Exploring a minibinder interface on IMP cyclohydrolase

The target is IMP cyclohydrolase from Thermococcus kodakarensis: MRYVGRTLGIGLNNGKPFAFYLLCSRSFPNRRAVVKGNGVYILNQTETENPYVSYPVVRLMEDYAVVTNGLHTDFIAQALEWERPRKALVHVLDALDYERDDYSTPRIAGIIQHGGRRGWLGFVGRDMLWMRELELEEGKAFLTATYNMEGFESIELAFSTPEELAEKVMELPFEHKVLAIGIVENEKGWELSFTPSL

The starting design is a 94-residue minibinder: NKEIERQVKEFKKIGLKLVKEAEKVVDEGADKETIEKYIKKLREVMEVGRKIIQPHEGNLEVMEEMFPVFEEAMKVLIALGILRMELEEQLANQ

In silico complex, binder last:
Amino acid sequence: MRYVGRTLGIGLNNGKPFAFYLLCSRSFPNRRAVVKGNGVYILNQTETENPYVSYPVVRLMEDYAVVTNGLHTDFIAQALEWERPRKALVHVLDALDYERDDYSTPRIAGIIQHGGRRGWLGFVGRDMLWMRELELEEGKAFLTATYNMEGFESIELAFSTPEELAEKVMELPFEHKVLAIGIVENEKGWELSFTPSL
Amino acid sequence: NKEIERQVKEFKKIGLKLVKEAEKVVDEGADKETIEKYIKKLREVMEVGRKIIQPHEGNLEVMEEMFPVFEEAMKVLIALGILRMELEEQLANQ
Repeated sequence: MRYVGRTLGIGLNNGKPFAFYLLCSRSFPNRRAVVKGNGVYILNQTETENPYVSYPVVRLMEDYAVVTNGLHTDFIAQALEWERPRKALVHVLDALDYERDDYSTPRIAGIIQHGGRRGWLGFVGRDMLWMRELELEEGKAFLTATYNMEGFESIELAFSTPEELAEKVMELPFEHKVLAIGIVENEKGWELSFTPSL
Repeated sequence: NKEIERQVKEFKKIGLKLVKEAEKVVDEGADKETIEKYIKKLREVMEVGRKIIQPHEGNLEVMEEMFPVFEEAMKVLIALGILRMELEEQLANQ
């Protein structure tokens, strides 16, 4: 079983685009998600640390949903107000580069379009930056991760409800899974799901 | 909390000053070394801001107060990246 760290994916199910986020953590398993307005944040809780540490992972917009592993969530969403997804990903990821934390954490990102059948994945790390525009396929997801994954991978992923999406993401064959977030198009916007439940 | 208020004030002051300087670099153009210098400085300011936000999860008031500085910094950082690409294209055509 692989340790992939932070993972996100995009896909198509019953003709509707979806996305997901999966947090895997060896060192900091005490995490939870919080919904505030049109965003989702990950809380980093430990017995010895400030419980108020957070970072954004999802931003929901009328035309798009953005999923990432950090602060660039909101900058990509902002860029989407005046750029198409290809440029929004490339410009934001190139401008910020990888995280200058103790681990040189790569930045990963996904974008899906309301009513669309295309999606975008992006990555920036120490030695590469890439972006892929992908035609989404029914019953399939494309995913990338911060660690131990070359580029992006394709998996079979189908579900009946947003809750089932989050449950199936939590069942992926990766080590040290902590929480999963699902994002599914509906007629008026986007529906969120969580495992464990909020 | 007075320490959080102090950190936010200082971030806004330093960040907006740097944005103003970098906007001049974008408007007037510059050599590669100068462009790279400002890209690095803007990334560092963004990292300072992230460290201020990190201990205050869920505090939308702090995030909303700081976010306009992040927005302006991000816009100018993107503009510098584009300028860098244009300069690299010009050099490749010489």

The site combines hydrophobic residues on the target's helices (L71, F75, V92, A95, L96) with polar neighbors such as H91 and D94. Strands and loops add Y41, Y52, R100 and R107. The binder faces this surface with its second and third helices. All structures and outcomes here are computed predictions, and real binding may differ.

1. The first variant replaces M with I at position 74 in binder helix 3, where methionine rests against target F75, V92 and L96. Introducing it lowers predicted affinity, so the start remains the working design. Isoleucine loses V92, probably because its shorter, branched side chain reaches less far.

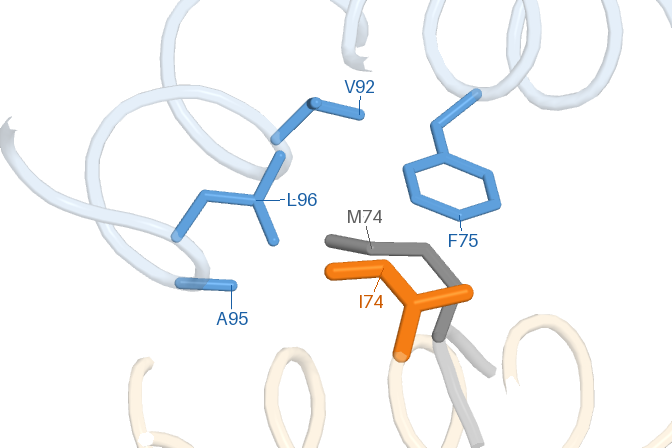
M to I at position 74, with the old side chain gray, the new one orange and target F75, V92, A95 and L96 blue. Here and below, any dashes link polar atoms that lie close in one sampled model; the text goes by what most predictions agree on, which may be fewer bonds.

2. Next is H to N at position 56, a helix 2 residue without steady target contact. When this is modeled, the complex is destabilized. No reliable pose emerges, and the contacts do not explain why.

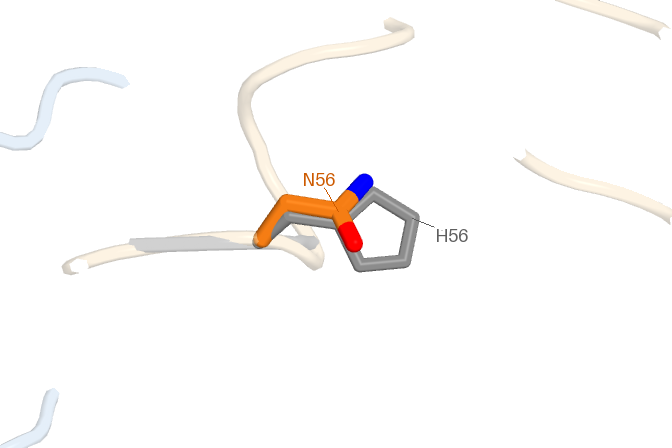
H to N at position 56, with the old binder overlaid on the new pose.

3. E to W at position 57 replaces a helix 2 glutamate that only grazes target L43 and S54. It greatly helps predicted binding and becomes the working design. Tryptophan meets target Y41, S54, Y55, P56 and L71 and hydrogen-bonds to the S54 backbone. Its broad ring likely covers surface that glutamate leaves unused in this pose.

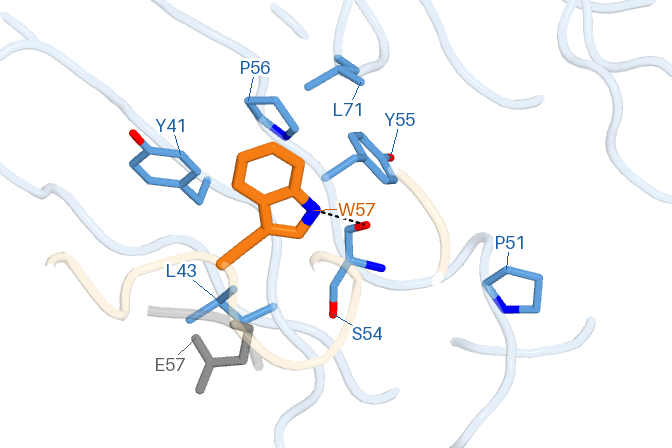
E to W at position 57, beside target Y41, S54, Y55, P56 and L71.

4. This variant combines E to L at position 47, W to Y at 57 and F to L at 70. Binder E47 touches target R100, W57 covers the Y41 patch, and F70 touches target L71 and F75. With these in place, the binder is predicted to bind about as before, and the working design stands. Tyrosine keeps tryptophan's packing partners without its hydrogen bond, suggesting another ring can serve. Binder L47 retains R100, while L70 retains only F75.

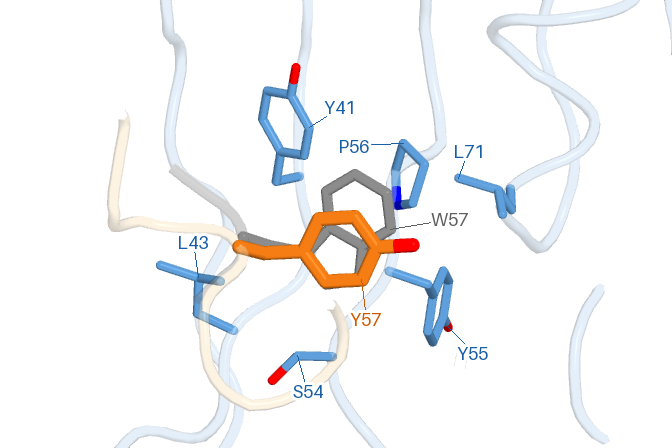
W to Y at position 57, beside target Y41, S54, Y55, P56 and L71.

5. Here E to A at position 47 joins W to M at 57 and I to S at 78. The old residues touch target R100, the Y41 patch and H91, respectively. Introducing all three leaves predicted affinity about level, and none is kept. The smaller residues at 47 and 78 largely lose contact, but the binder shifts: M57 meets target Y52, L71 and R107, and binder R50 takes over R43's hydrogen bonds to the target's D94 and A95 backbone. These gains may offset the losses.

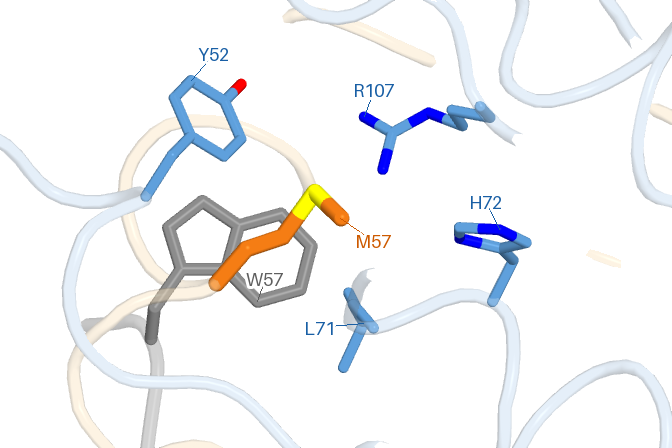
W to M at position 57, overlaid in the new pose near target Y52, L71, H72 and R107.

6. M to L at position 74 changes the residue lying against target F75, V92 and L96. The modeled complex is strongly destabilized, so methionine stays. Leucine touches only F75. As with isoleucine, a branched chain seems unable to match methionine's flexible reach.

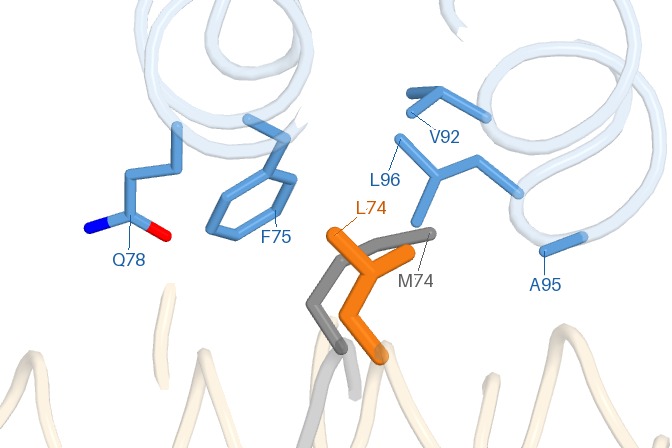
M to L at position 74, beside target F75, V92, A95 and L96.

7. This variant makes R to K at position 43, Q to F at 54 and M to V at 74. Binder R43 hydrogen-bonds to the target backbone at D94 and A95, Q54 does so at P51 and S54, and M74 occupies the F75 patch. Together they badly hurt predicted binding and are dropped. The binder cannot be placed reliably. Valine fits the pattern at 74, but no replacement can be blamed alone.

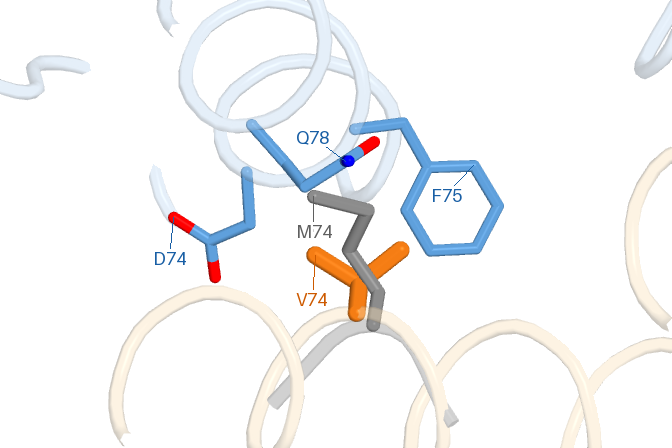
M to V at position 74, overlaid in the new pose near target D74, F75 and Q78.

8. Q to E at position 54 puts a charge where glutamine bonds to the backbone of target P51 and S54. Once it is made, the binder is predicted to bind more tightly, giving a new working design. The pose shifts, with E54 hydrogen-bonding to target Y52 and lying against R100. Binder E47 gains a salt bridge to R100, and R50 replaces R43 at the target backbone. An acid probably suits this position beside a positive arginine.

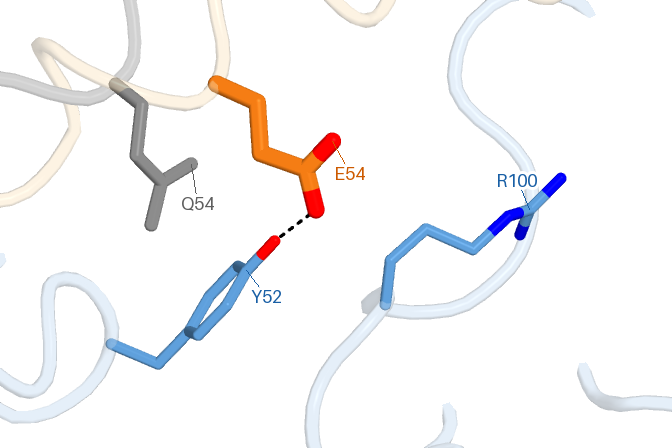
Q to E at position 54, overlaid in the new pose near target Y52 and R100.

9. F to P at position 67 removes a helix 3 ring touching target D74, F75 and Q78. Introducing it leaves predicted affinity roughly unchanged, and phenylalanine stays. Proline touches D74, its backbone hydrogen-bonds to Q78, and binder W57 picks up F75. That may compensate for the missing ring, although proline usually strains helices.

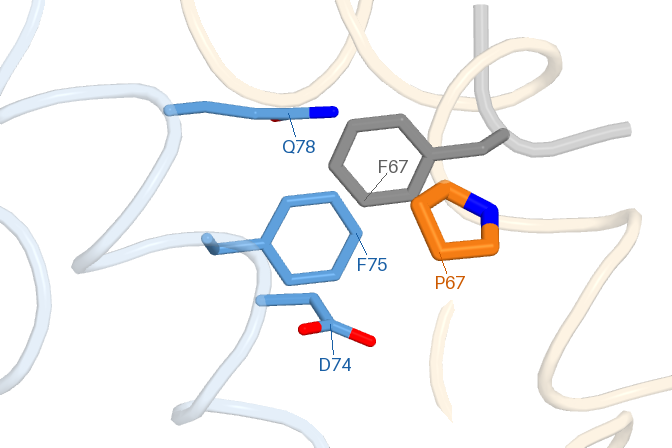
F to P at position 67, beside target D74, F75 and Q78.

10. I to E at position 82 changes a helix 3 residue resting on target H91. When modeled, the complex is greatly destabilized, so isoleucine stays. Glutamate still touches H91 but approaches target E83. Repulsion may drive the accompanying shift, which breaks binder E47's salt bridge and R50's bonds to the target backbone.

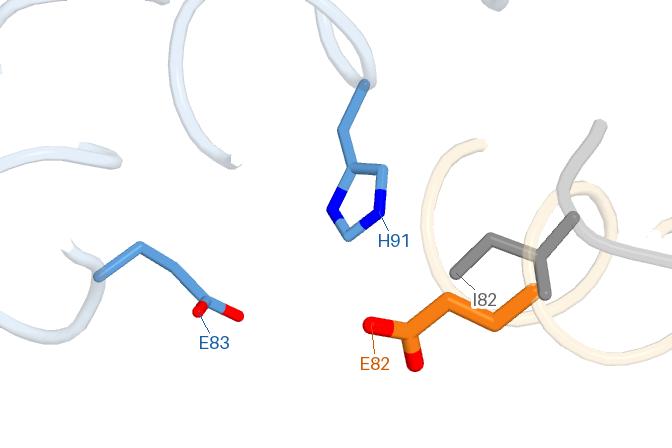
I to E at position 82, beside target E83 and H91.

11. F to R at position 67 replaces the ring against target D74, F75 and Q78. It hurts predicted binding and is set aside. Arginine forms a salt bridge with D74 but sits near target R59, while binder E64 trades its bridge with target K36 for one with R59, close to D74. The new like-charge pairings plausibly outweigh the gains.

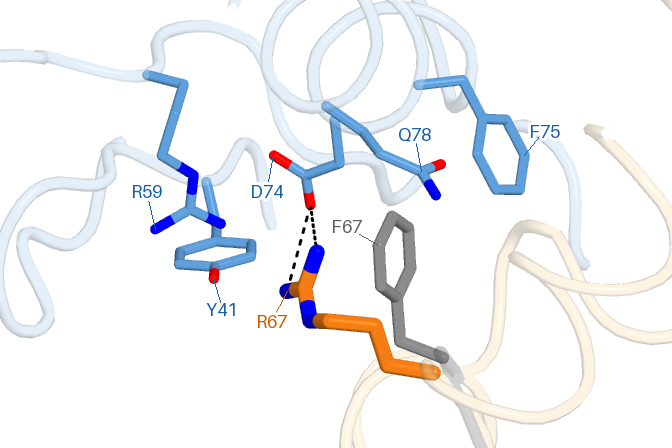
F to R at position 67, beside target R59, D74, F75 and Q78.

12. M to I at position 63 alters a helix 3 contact with target L71. With this replacement, the binder is expected to bind far more loosely, so methionine stays. Isoleucine finds no lasting partner, and the pose shifts, costing binder E47 its salt bridge and R50 its hydrogen bonds. Methionine's reach may help hold the pose.

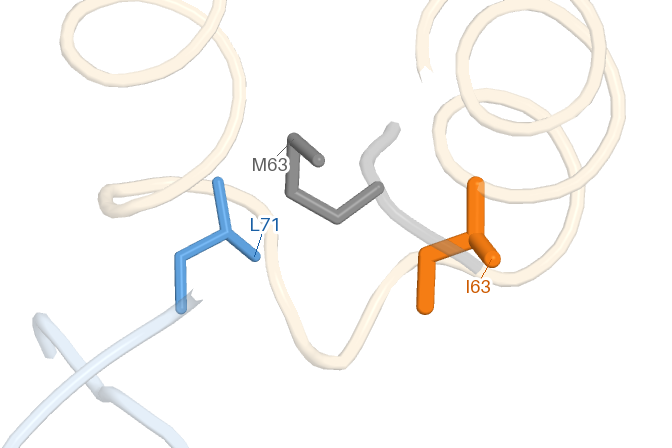
M to I at position 63, beside target L71.

13. W to K at position 57 replaces a ring that now touches target P51, Y52, L71 and R107. Introducing it sharply lowers predicted affinity, and it is discarded. With no dependable pose, the reason is uncertain, but lysine would bring a positive charge toward R107.

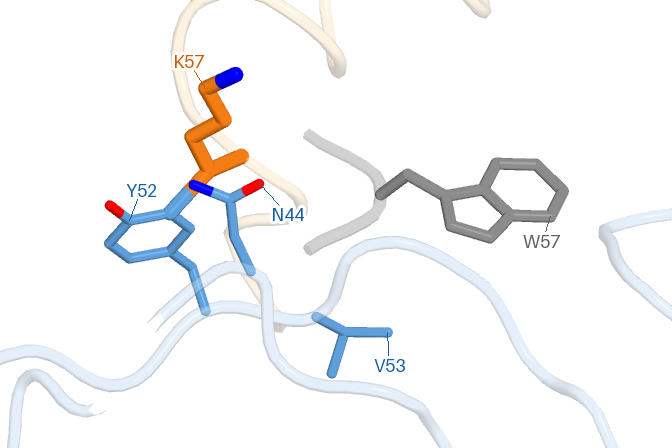
W to K at position 57, overlaid in the new pose near target N44, Y52 and V53.

14. G to D at position 81 adds a side chain where helix 3 just brushes target D94. The modeled complex is severely destabilized, so glycine stays. No convincing pose appears. Aspartate might crowd the interface or repel D94.

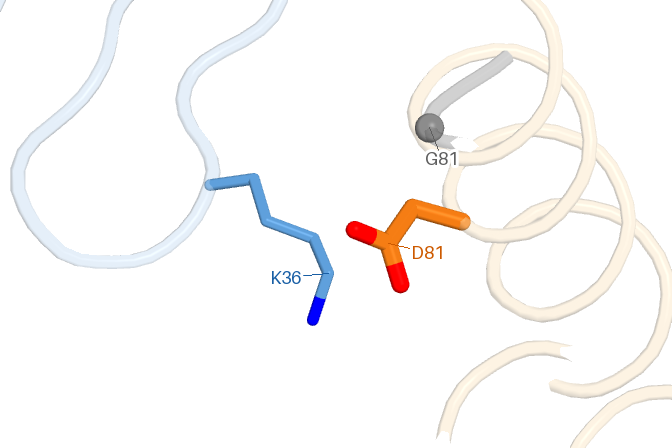
G to D at position 81, overlaid in the new pose near target K36.

15. This variant combines L to K at position 16 in helix 1, R to K at 43 and W to E at 57. Binder L16 and R43 have no steady target partners at this point, while W57 touches target P51, Y52, L71 and R107. The combination helps predicted binding and becomes the working design. Neither lysine makes steady contact, but E57 keeps Y52 and L71 and forms a salt bridge with R107. The original glutamate may suit the shifted pose, though its contribution is not isolated.

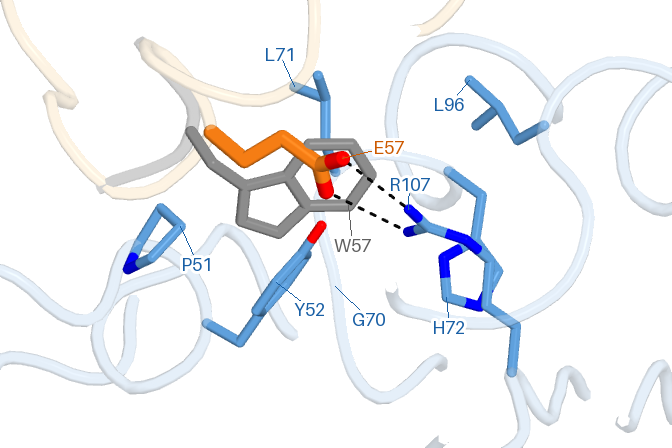
W to E at position 57, beside target P51, Y52, L71 and R107.

16. I to V at position 78 trims a side chain resting on target H91. Once it is made, the binder is predicted to bind much as before, and isoleucine stays. Valine still reaches H91, so the extra carbon seems dispensable.

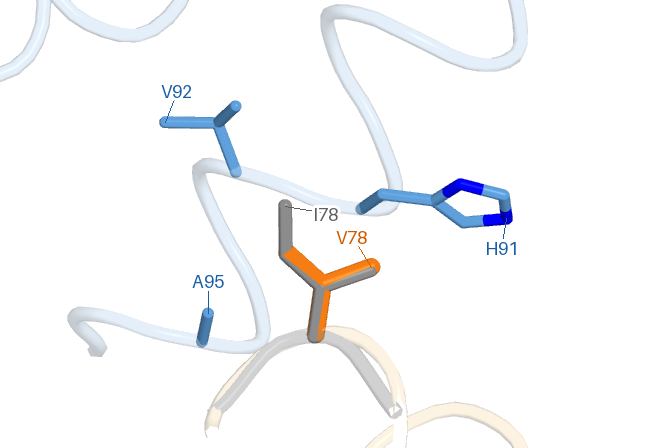
I to V at position 78, beside target H91, V92 and A95.

The best design is variant 15, predicted to bind far better than the start, with a confidently modeled interface. Its net replacements are L to K at position 16, R to K at 43 and Q to E at 54: NKEIERQVKEFKKIGKKLVKEAEKVVDEGADKETIEKYIKKLKEVMEVGRKIIEPHEGNLEVMEEMFPVFEEAMKVLIALGILRMELEEQLANQ

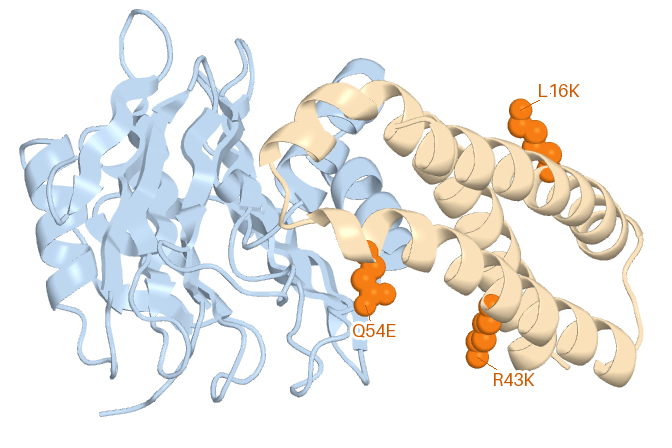
The final complex, with the target pale blue, the binder pale orange and side chains that differ from the start as orange spheres.

The predictions favor a hydrophobic face on binder helix 3. Flexible methionines suit position 74, against target F75, V92, A95 and L96, and position 63, against target L71. Binder F67 and F70 also cover F75, L60 covers the Y41 patch, and I78 and I82 meet H91. At the edges, binder E64 and R84 pair with target K36 and D94.

On helix 2, they favor glutamates at 47 and 54 facing target R100, with binder R50 bonding to the D94 and A95 backbone. Position 57 appears to depend on the pose: an aromatic ring suits the Y41 patch, while glutamate suits R107. They disfavor branched replacements at 63 and 74, acids at 81 and 82, asparagine at 56, lysine at 57 and arginine at 67.